Researcher: The starting design is an 87-residue minibinder against the NADH:ubiquinone oxidoreductase 30kDa subunit domain-containing protein from Candidatus Hadarchaeia.

Target: MNSQEVAELIKAEVDEVRIISERCLFASSDQRRFLNILKLLKANGVTHLSTITALDNGKAIELIYHFDCKPALLNLKIFLPLEDPKIPTITDLFPGAILYERDIMEMIGVKVEGHPDPRRLFLPEDWPQGKYPLRKQREEKTA

Starting binder: LIRVRVFVRLEPADGDTVLRVVIELYRDGDFVDRTEAFYLNPPGDTDYASVVLLYVPTRSGNYTAKAYVWINGDGPEVREAVRIVHH

A model of the two together, with the target as the first chain:
């Protein structure tokens, strides 16, 4: 699918679509509609997740899933709250996500619900709980 | 496990910045895996992006990673990438 075909497929489930070229589009959505988008992609022959990028923009966590829709790369952004961010695993639909999901759990502190093996990848066992390398520094909340 | 993570510093700009990152992994000169990501950075939104390739070797060998970065179509520019030694 080129970028226009992908955009038409997912338009009902996203808040915004930006087509840069036939090979590159950006879209944004939320955790509630996330799995519906992926089911549409899978049903239309998308099998490859390239990577997951994650960042803390100061207001929210941004997760960007990079789906290879050939020739288009869909760069799908999901906004999550800074507090208790969570998203369902996609490993049933995209098994290649399994390590990338472990990466975002340890690097930015997103809970990937239903993950088949939520162990740390690279951070040592004694790494402090609640310290995430990709998060912006800020004062911890008080309960 | 092989992890290649590319950090790209994003300069402040008047308009949107489109970043393209490609990471290629080779075993003994043979292509093994590739990751590609585009990132859209609105003006003043963030000053860093991070793109990662993760790979579990099924064969011993010398693994080499190559990273390519384009900013608004200009490039590729070479960024420093974590080099991966065989396991």
């Amino acid at each position: 699918m080129n970028s226009q075909e992908v955009a038409e497929l997912i338009k009902a489930e996203v808040d915004e679509v930006r087509i840069i070229s036939e090979r590159c589009l950006f879209a944004s959505s939320d955790q509630r509609r996330f799995l519906n988008i992926l089911k549409l992609l899978k049903a239309n022959g998308v099998t490859h997740l390239s990577t997951i990028t994650a960042l803390d923009n100061g207001k929210a966590i941004e997760l960007i899933y990079h789906f290879d829709c050939k020739p288009a790369l869909l760069n799908l952004k999901i906004f999550l709250p800074l507090e208790d961010p969570k998203i369902p695993t996609i490993t049933d639909l995209f098994p290649g996500a399994i390590l990338y999901e472990r990466d975002i759990m340890e690097m930015i502190g997103v809970k990937v619900e239903g993950h088949p093996d939520p162990r740390r990848l690279f951070l040592p066992e004694d790494w402090p709980q609640g310290k995430y390398p990709l998060r912006k520094q800020r004062e911890e909340k008080t309960a | 496990l092989i992890r290649v993570r590319v950090f790209v510093r994003l300069e402040p700009a008047d308009g949107d910045t489109v970043l393209r990152v490609v990471i290629e992994l080779y075993r003994d000169g043979d292509f093994v895996d590739r990751t590609e990501a585009f990132y859209l950075n609105p003006p003043g939104d963030t000053d860093y992006a991070s793109v990662v390739l993760l790979y579990v070797p099924t064969r011993s060998g010398n693994y080499t990673a190559k990273a390519y970065v384009w900013i608004n179509g200009d490039g590729p520019e070479v960024r420093e990438a974590v080099r991966i030694v065989h396991h």

How does it sit?

Modeller: Every structure and binding effect here is computed rather than measured. The binder's third and fourth strands form backbone hydrogen bonds with target S50, T51, N75 and Y100. Binder F38 lies against target C24, F26, L73 and N75, while binder L54 covers target L99 and Y100. Binder R3 and R5 form salt bridges with D103 on a target helix.

Researcher: What happens to binding if we go with V56W?

Modeller: It is predicted to be roughly unchanged. This loop valine only grazes target L99, and the larger tryptophan finds no stable contact. The starting design remains our reference, meaning the best so far.

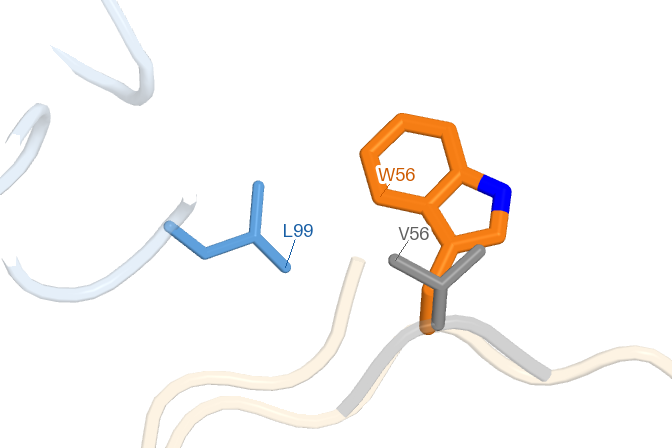
V56W near target L99, with the old side chain gray, the new one orange and target residues blue. Here and below, any dashes link polar atoms that lie close in one sampled model; the discussion ignores those that don't recur across predictions.

Researcher: Suppose someone swaps in R5K+V18R. Is that an upgrade?

Modeller: No, a large predicted downgrade. In the first strand, lysine loses arginine's salt bridge to target D103 and its contact with target M107. In the second, position 18 leaves target F26 for target I20. Lysine's shorter reach and a new charge beside a hydrophobic patch could both hurt, but their effects can't be separated.

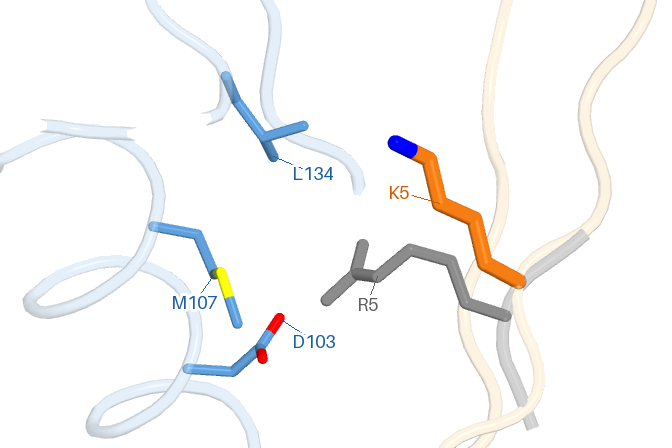
R5K with target D103, M107 and L134.

Researcher: Were the binder to carry T35N+E36S+A37T, how would it fare?

Modeller: Likely worse than the reference. Along the third strand, asparagine loses threonine's hydrogen bonding to target S50. Serine keeps the backbone bond from position 36 but no longer reaches target L73, while position 37 still meets target H66. No single replacement can be blamed.

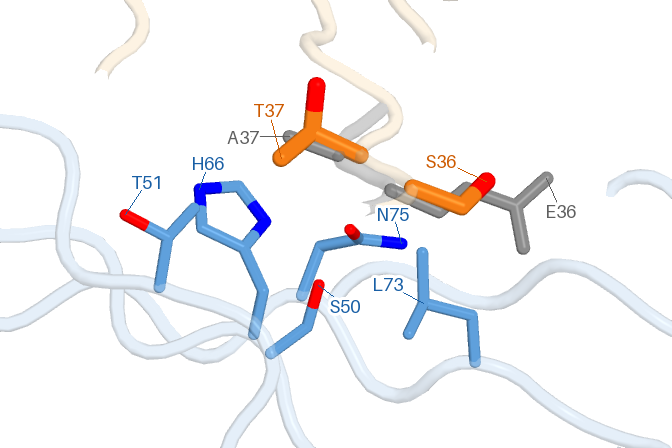
E36S+A37T with target S50, H66 and L73.

Researcher: What is the expected outcome of L1Y?

Modeller: Likely comparable to the reference. The terminal leucine rests on target L121, and tyrosine extends to target L99 and F122 as well. That broader coverage brings no clear advantage, so leucine stays.

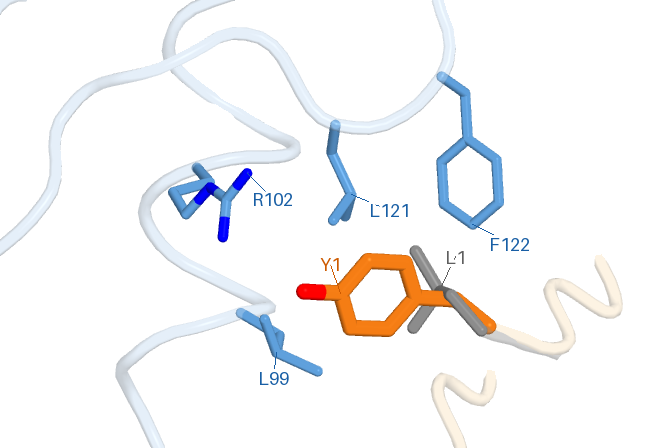
L1Y with target L99, L121 and F122.

Researcher: What happens with T35A?

Modeller: Predicted binding improves. This third-strand position gives up hydrogen bonding to target S50 and settles against target T51. Elsewhere, binder Y48 bonds to the backbone of target L134, which binder S50 now touches too. A small nonpolar side chain may let the strands seat better, and a hydroxyl's bonds do not always repay the cost of shedding water. This variant becomes the reference.

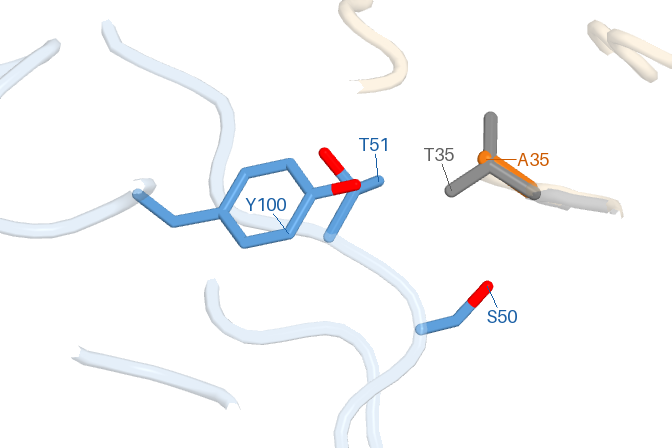
T35A with target S50, T51 and Y100.

Researcher: Would swapping in D47R be an upgrade?

Modeller: No, the prediction is more of a wash. Reversing this fourth-strand charge trades a salt bridge with target K136 for one with target E62, and some contacts elsewhere lapse. Either charge finds a partner, which may explain the tie. The reference stands.

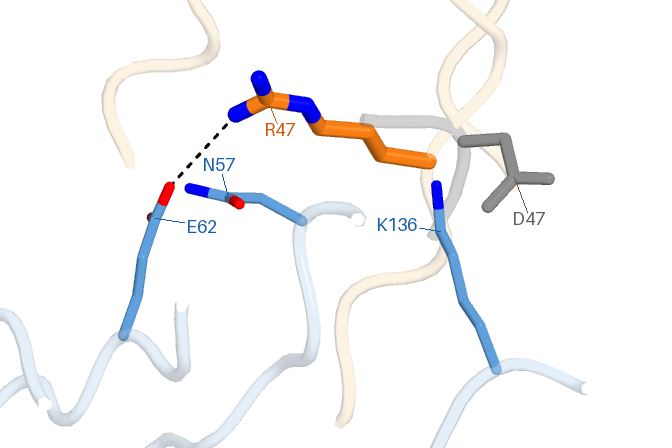
D47R with target N57, E62 and K136.

Researcher: How would a binder carrying R3A fare?

Modeller: Likely on par with the reference. Alanine in the first strand loses the salt bridges to target D103 and E106 but still touches target F122, which binder L54 now reaches too. Those bridges appear dispensable, perhaps because binder R5 still pairs with target D103. The replacement is not kept.

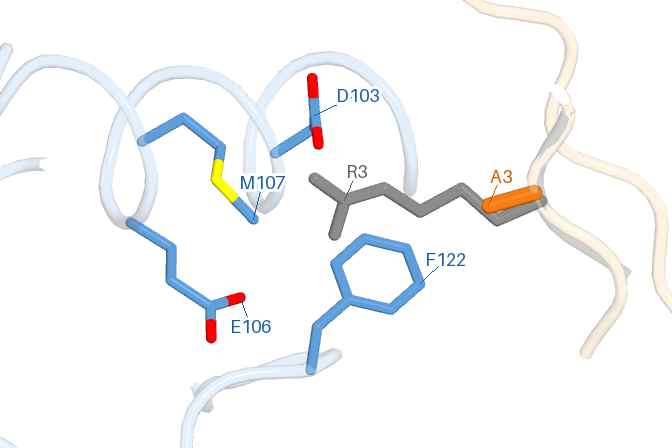
R3A with target D103, E106 and F122.

Researcher: Give me the expected outcome of F38H+Y39F+L40F.

Modeller: Likely comparable, so the reference holds. In the third strand, histidine preserves the contacts of position 38. Binder F39 keeps target I64 but exchanges target L55 for T53 and H66, and binder F40 adds target I20. Binder D16, meanwhile, loses its salt bridge to target R18. Gains and losses may cancel.

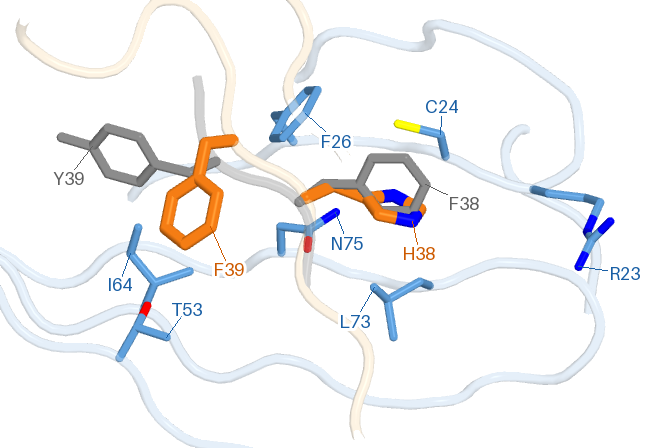
F38H+Y39F with target C24, F26, T53, I64, L73 and N75.

Researcher: What happens if we go with D47R+A49V?

Modeller: Modelled binding improves. Position 47 leaves its bridge with target K136 and lies against target N57. Further along the fourth strand, valine brushes target T53 and L55, where alanine has no lasting contact. Since D47R alone is neutral on the same reference, valine appears to make the difference, by itself or together with arginine. Its branched side chain suits a strand, which may matter as much as those light contacts. Both replacements carry forward.

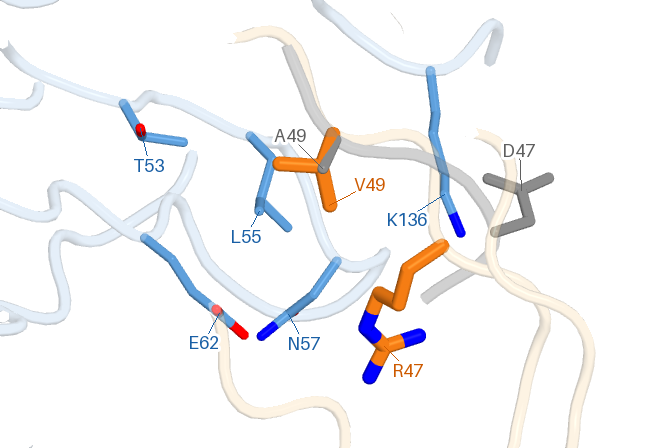
D47R+A49V with target T53, L55, N57 and K136.

Researcher: Suppose we add D45K+Y48T+I84Y. Is that an upgrade?

Modeller: Yes, a predicted upgrade. Loop position 45 and sixth-strand position 84 have no consistent target contact before or after, and fourth-strand position 48 only skims target L55 either way. Binder L40 also loses touch with target R18. The contacts don't explain the gain, but all three replacements enter the reference.

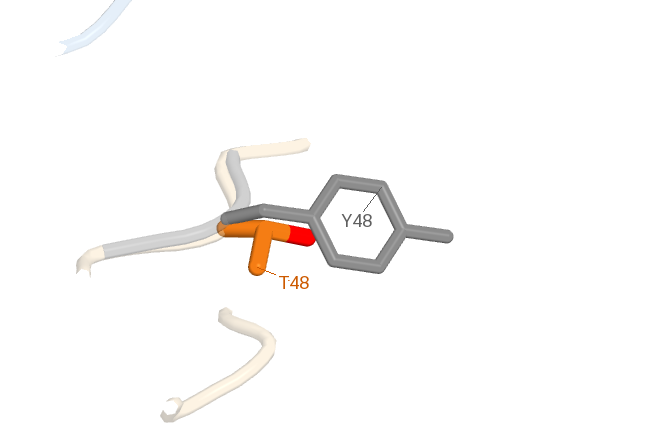
Y48T, with no target residue close enough to be drawn.

Researcher: Were it to carry F38Y+L40I, how would it do?

Modeller: Likely level with the reference. Tyrosine occupies the same patch as phenylalanine and keeps the backbone bond to target N75. Isoleucine stays on target F26 and adds target R18. These conservative replacements seem tolerated, but neither is retained.

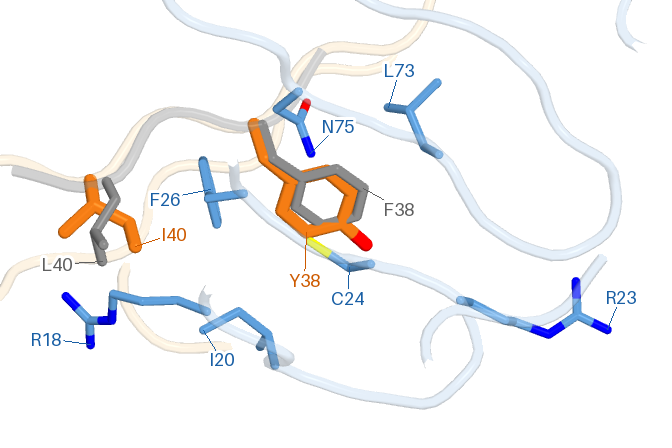
F38Y+L40I with target R18, C24, F26, L73 and N75.

Researcher: What should we expect from A35V+F38Y+S50T?

Modeller: Predicted binding is comparable to the reference, which stays. Valine touches target S50 as well as T51, and tyrosine again preserves the ring's contacts. In the fourth strand, binder T50 only lightly meets target T53, A54 and L134, whereas serine sits against L134. In this combination, position 35 accommodates a slightly larger nonpolar group.

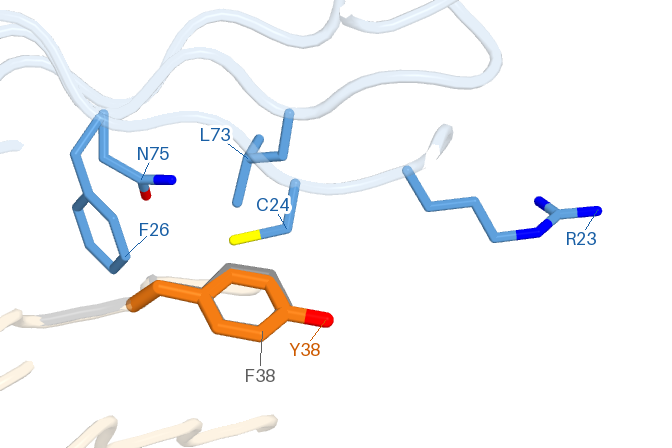
F38Y with target C24, F26, L73 and N75.

Researcher: What does E36Q+L54M do to binding?

Modeller: Little, according to the prediction. Glutamine keeps the backbone bond to target S50 and the contact with target L73, suggesting that the charge is unnecessary. Methionine in the fourth strand holds on to target L99 and Y100 while trading target F122 for D103. Similar size and character may be enough at both sites. The reference is unchanged.

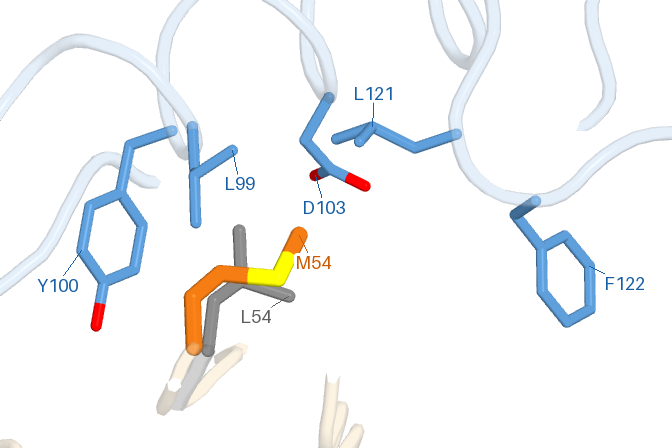
L54M with target L99, Y100, D103 and F122.

Researcher: Would R20E+N41M+A81E be an upgrade?

Modeller: No, it is modelled as a wash. Glutamate at second-strand position 20 removes a positive charge near target R23, but makes only glancing contact with it. Strand positions 41 and 81 remain without a regular target partner. Relieving that apparent repulsion brings no net benefit in this variant, so it is set aside.

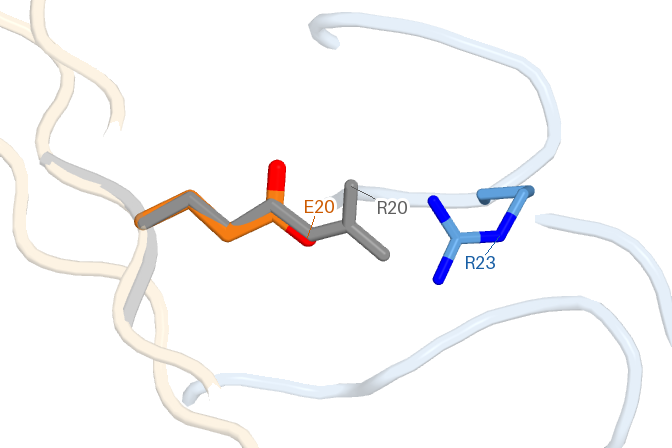
R20E with target R23.

Researcher: How would the binder fare with G15E+F38Y?

Modeller: Likely on par with the reference. Loop position 15 doesn't engage the target as either glycine or glutamate, and tyrosine repeats phenylalanine's contacts. Its extra hydroxyl appears to add little, and neither replacement carries forward.

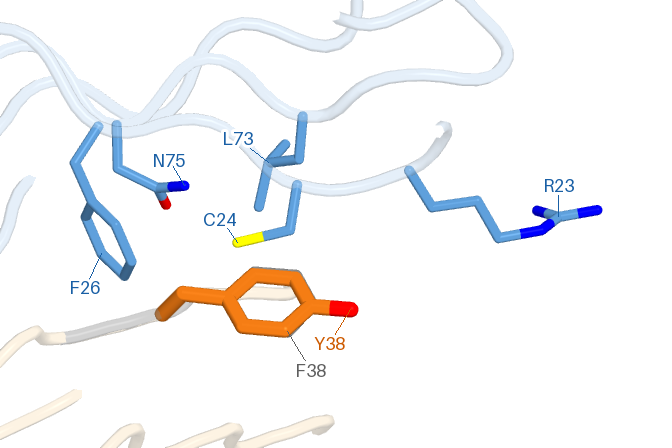
F38Y with target R23, C24, F26, L73 and N75.

Researcher: What is the expected outcome of R34T+Y39W+V56W?

Modeller: Binding is predicted to be impaired relative to the reference. Tryptophan at 39 still lies on target L55 and I64, but loses the hydrogen bond that the reference's tyrosine makes to target E62. Third-strand position 34 grazes target S50 either way, and position 56 loses its faint contact with target L99. V56W alone is neutral in the starting design, so the bulk or lost bond at 39 is a plausible cause, though nothing isolates it.

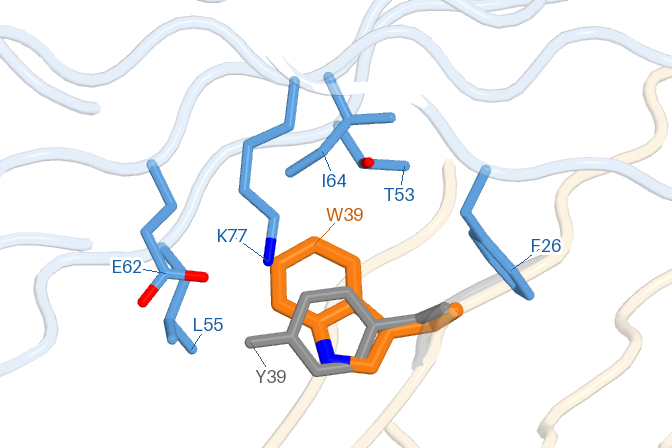
Y39W with target L55, E62 and I64.

Researcher: Which design comes out best overall?

Modeller: The one carrying T35A+D45K+D47R+Y48T+A49V+I84Y. It is predicted to bind far better than the start, and its interface is modelled with confidence.

Final binder: LIRVRVFVRLEPADGDTVLRVVIELYRDGDFVDRAEAFYLNPPGKTRTVSVVLLYVPTRSGNYTAKAYVWINGDGPEVREAVRYVHH

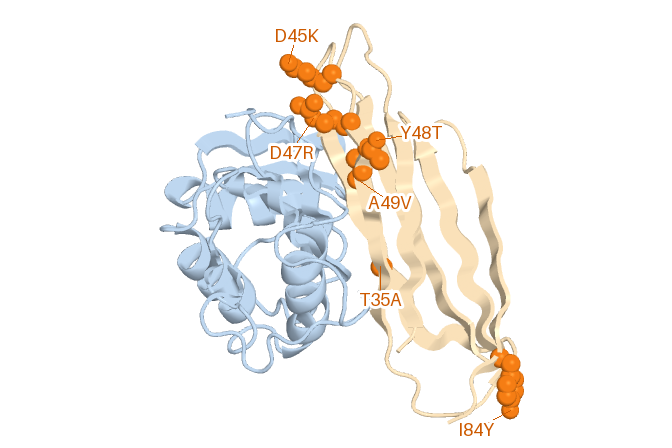
The final complex, with the target pale blue, the binder pale orange and side chains that differ from the start as orange spheres.

Researcher: What does this target want from a binder?

Modeller: The predictions favor strands that bond to the target through the backbone of binder positions 36, 38, 52 and 54. They favor a ring at 38 against target F26 and L73, leucine or methionine at 54 against target L99 and Y100, and a tyrosine-sized ring at 39 beside target I64. A small nonpolar residue suits binder position 35, and valine suits 49, at least alongside arginine at 47. D45K+Y48T+I84Y helps as a set, for reasons the contacts leave open.

They also favor keeping binder R5 paired with target D103 and binder V18 against target F26. The combinations to avoid are R5K+V18R above all, then T35N+E36S+A37T and R34T+Y39W+V56W, though the blame within each is uncertain. Larger aromatics at binder loop positions 1 and 56 bring no predicted gain.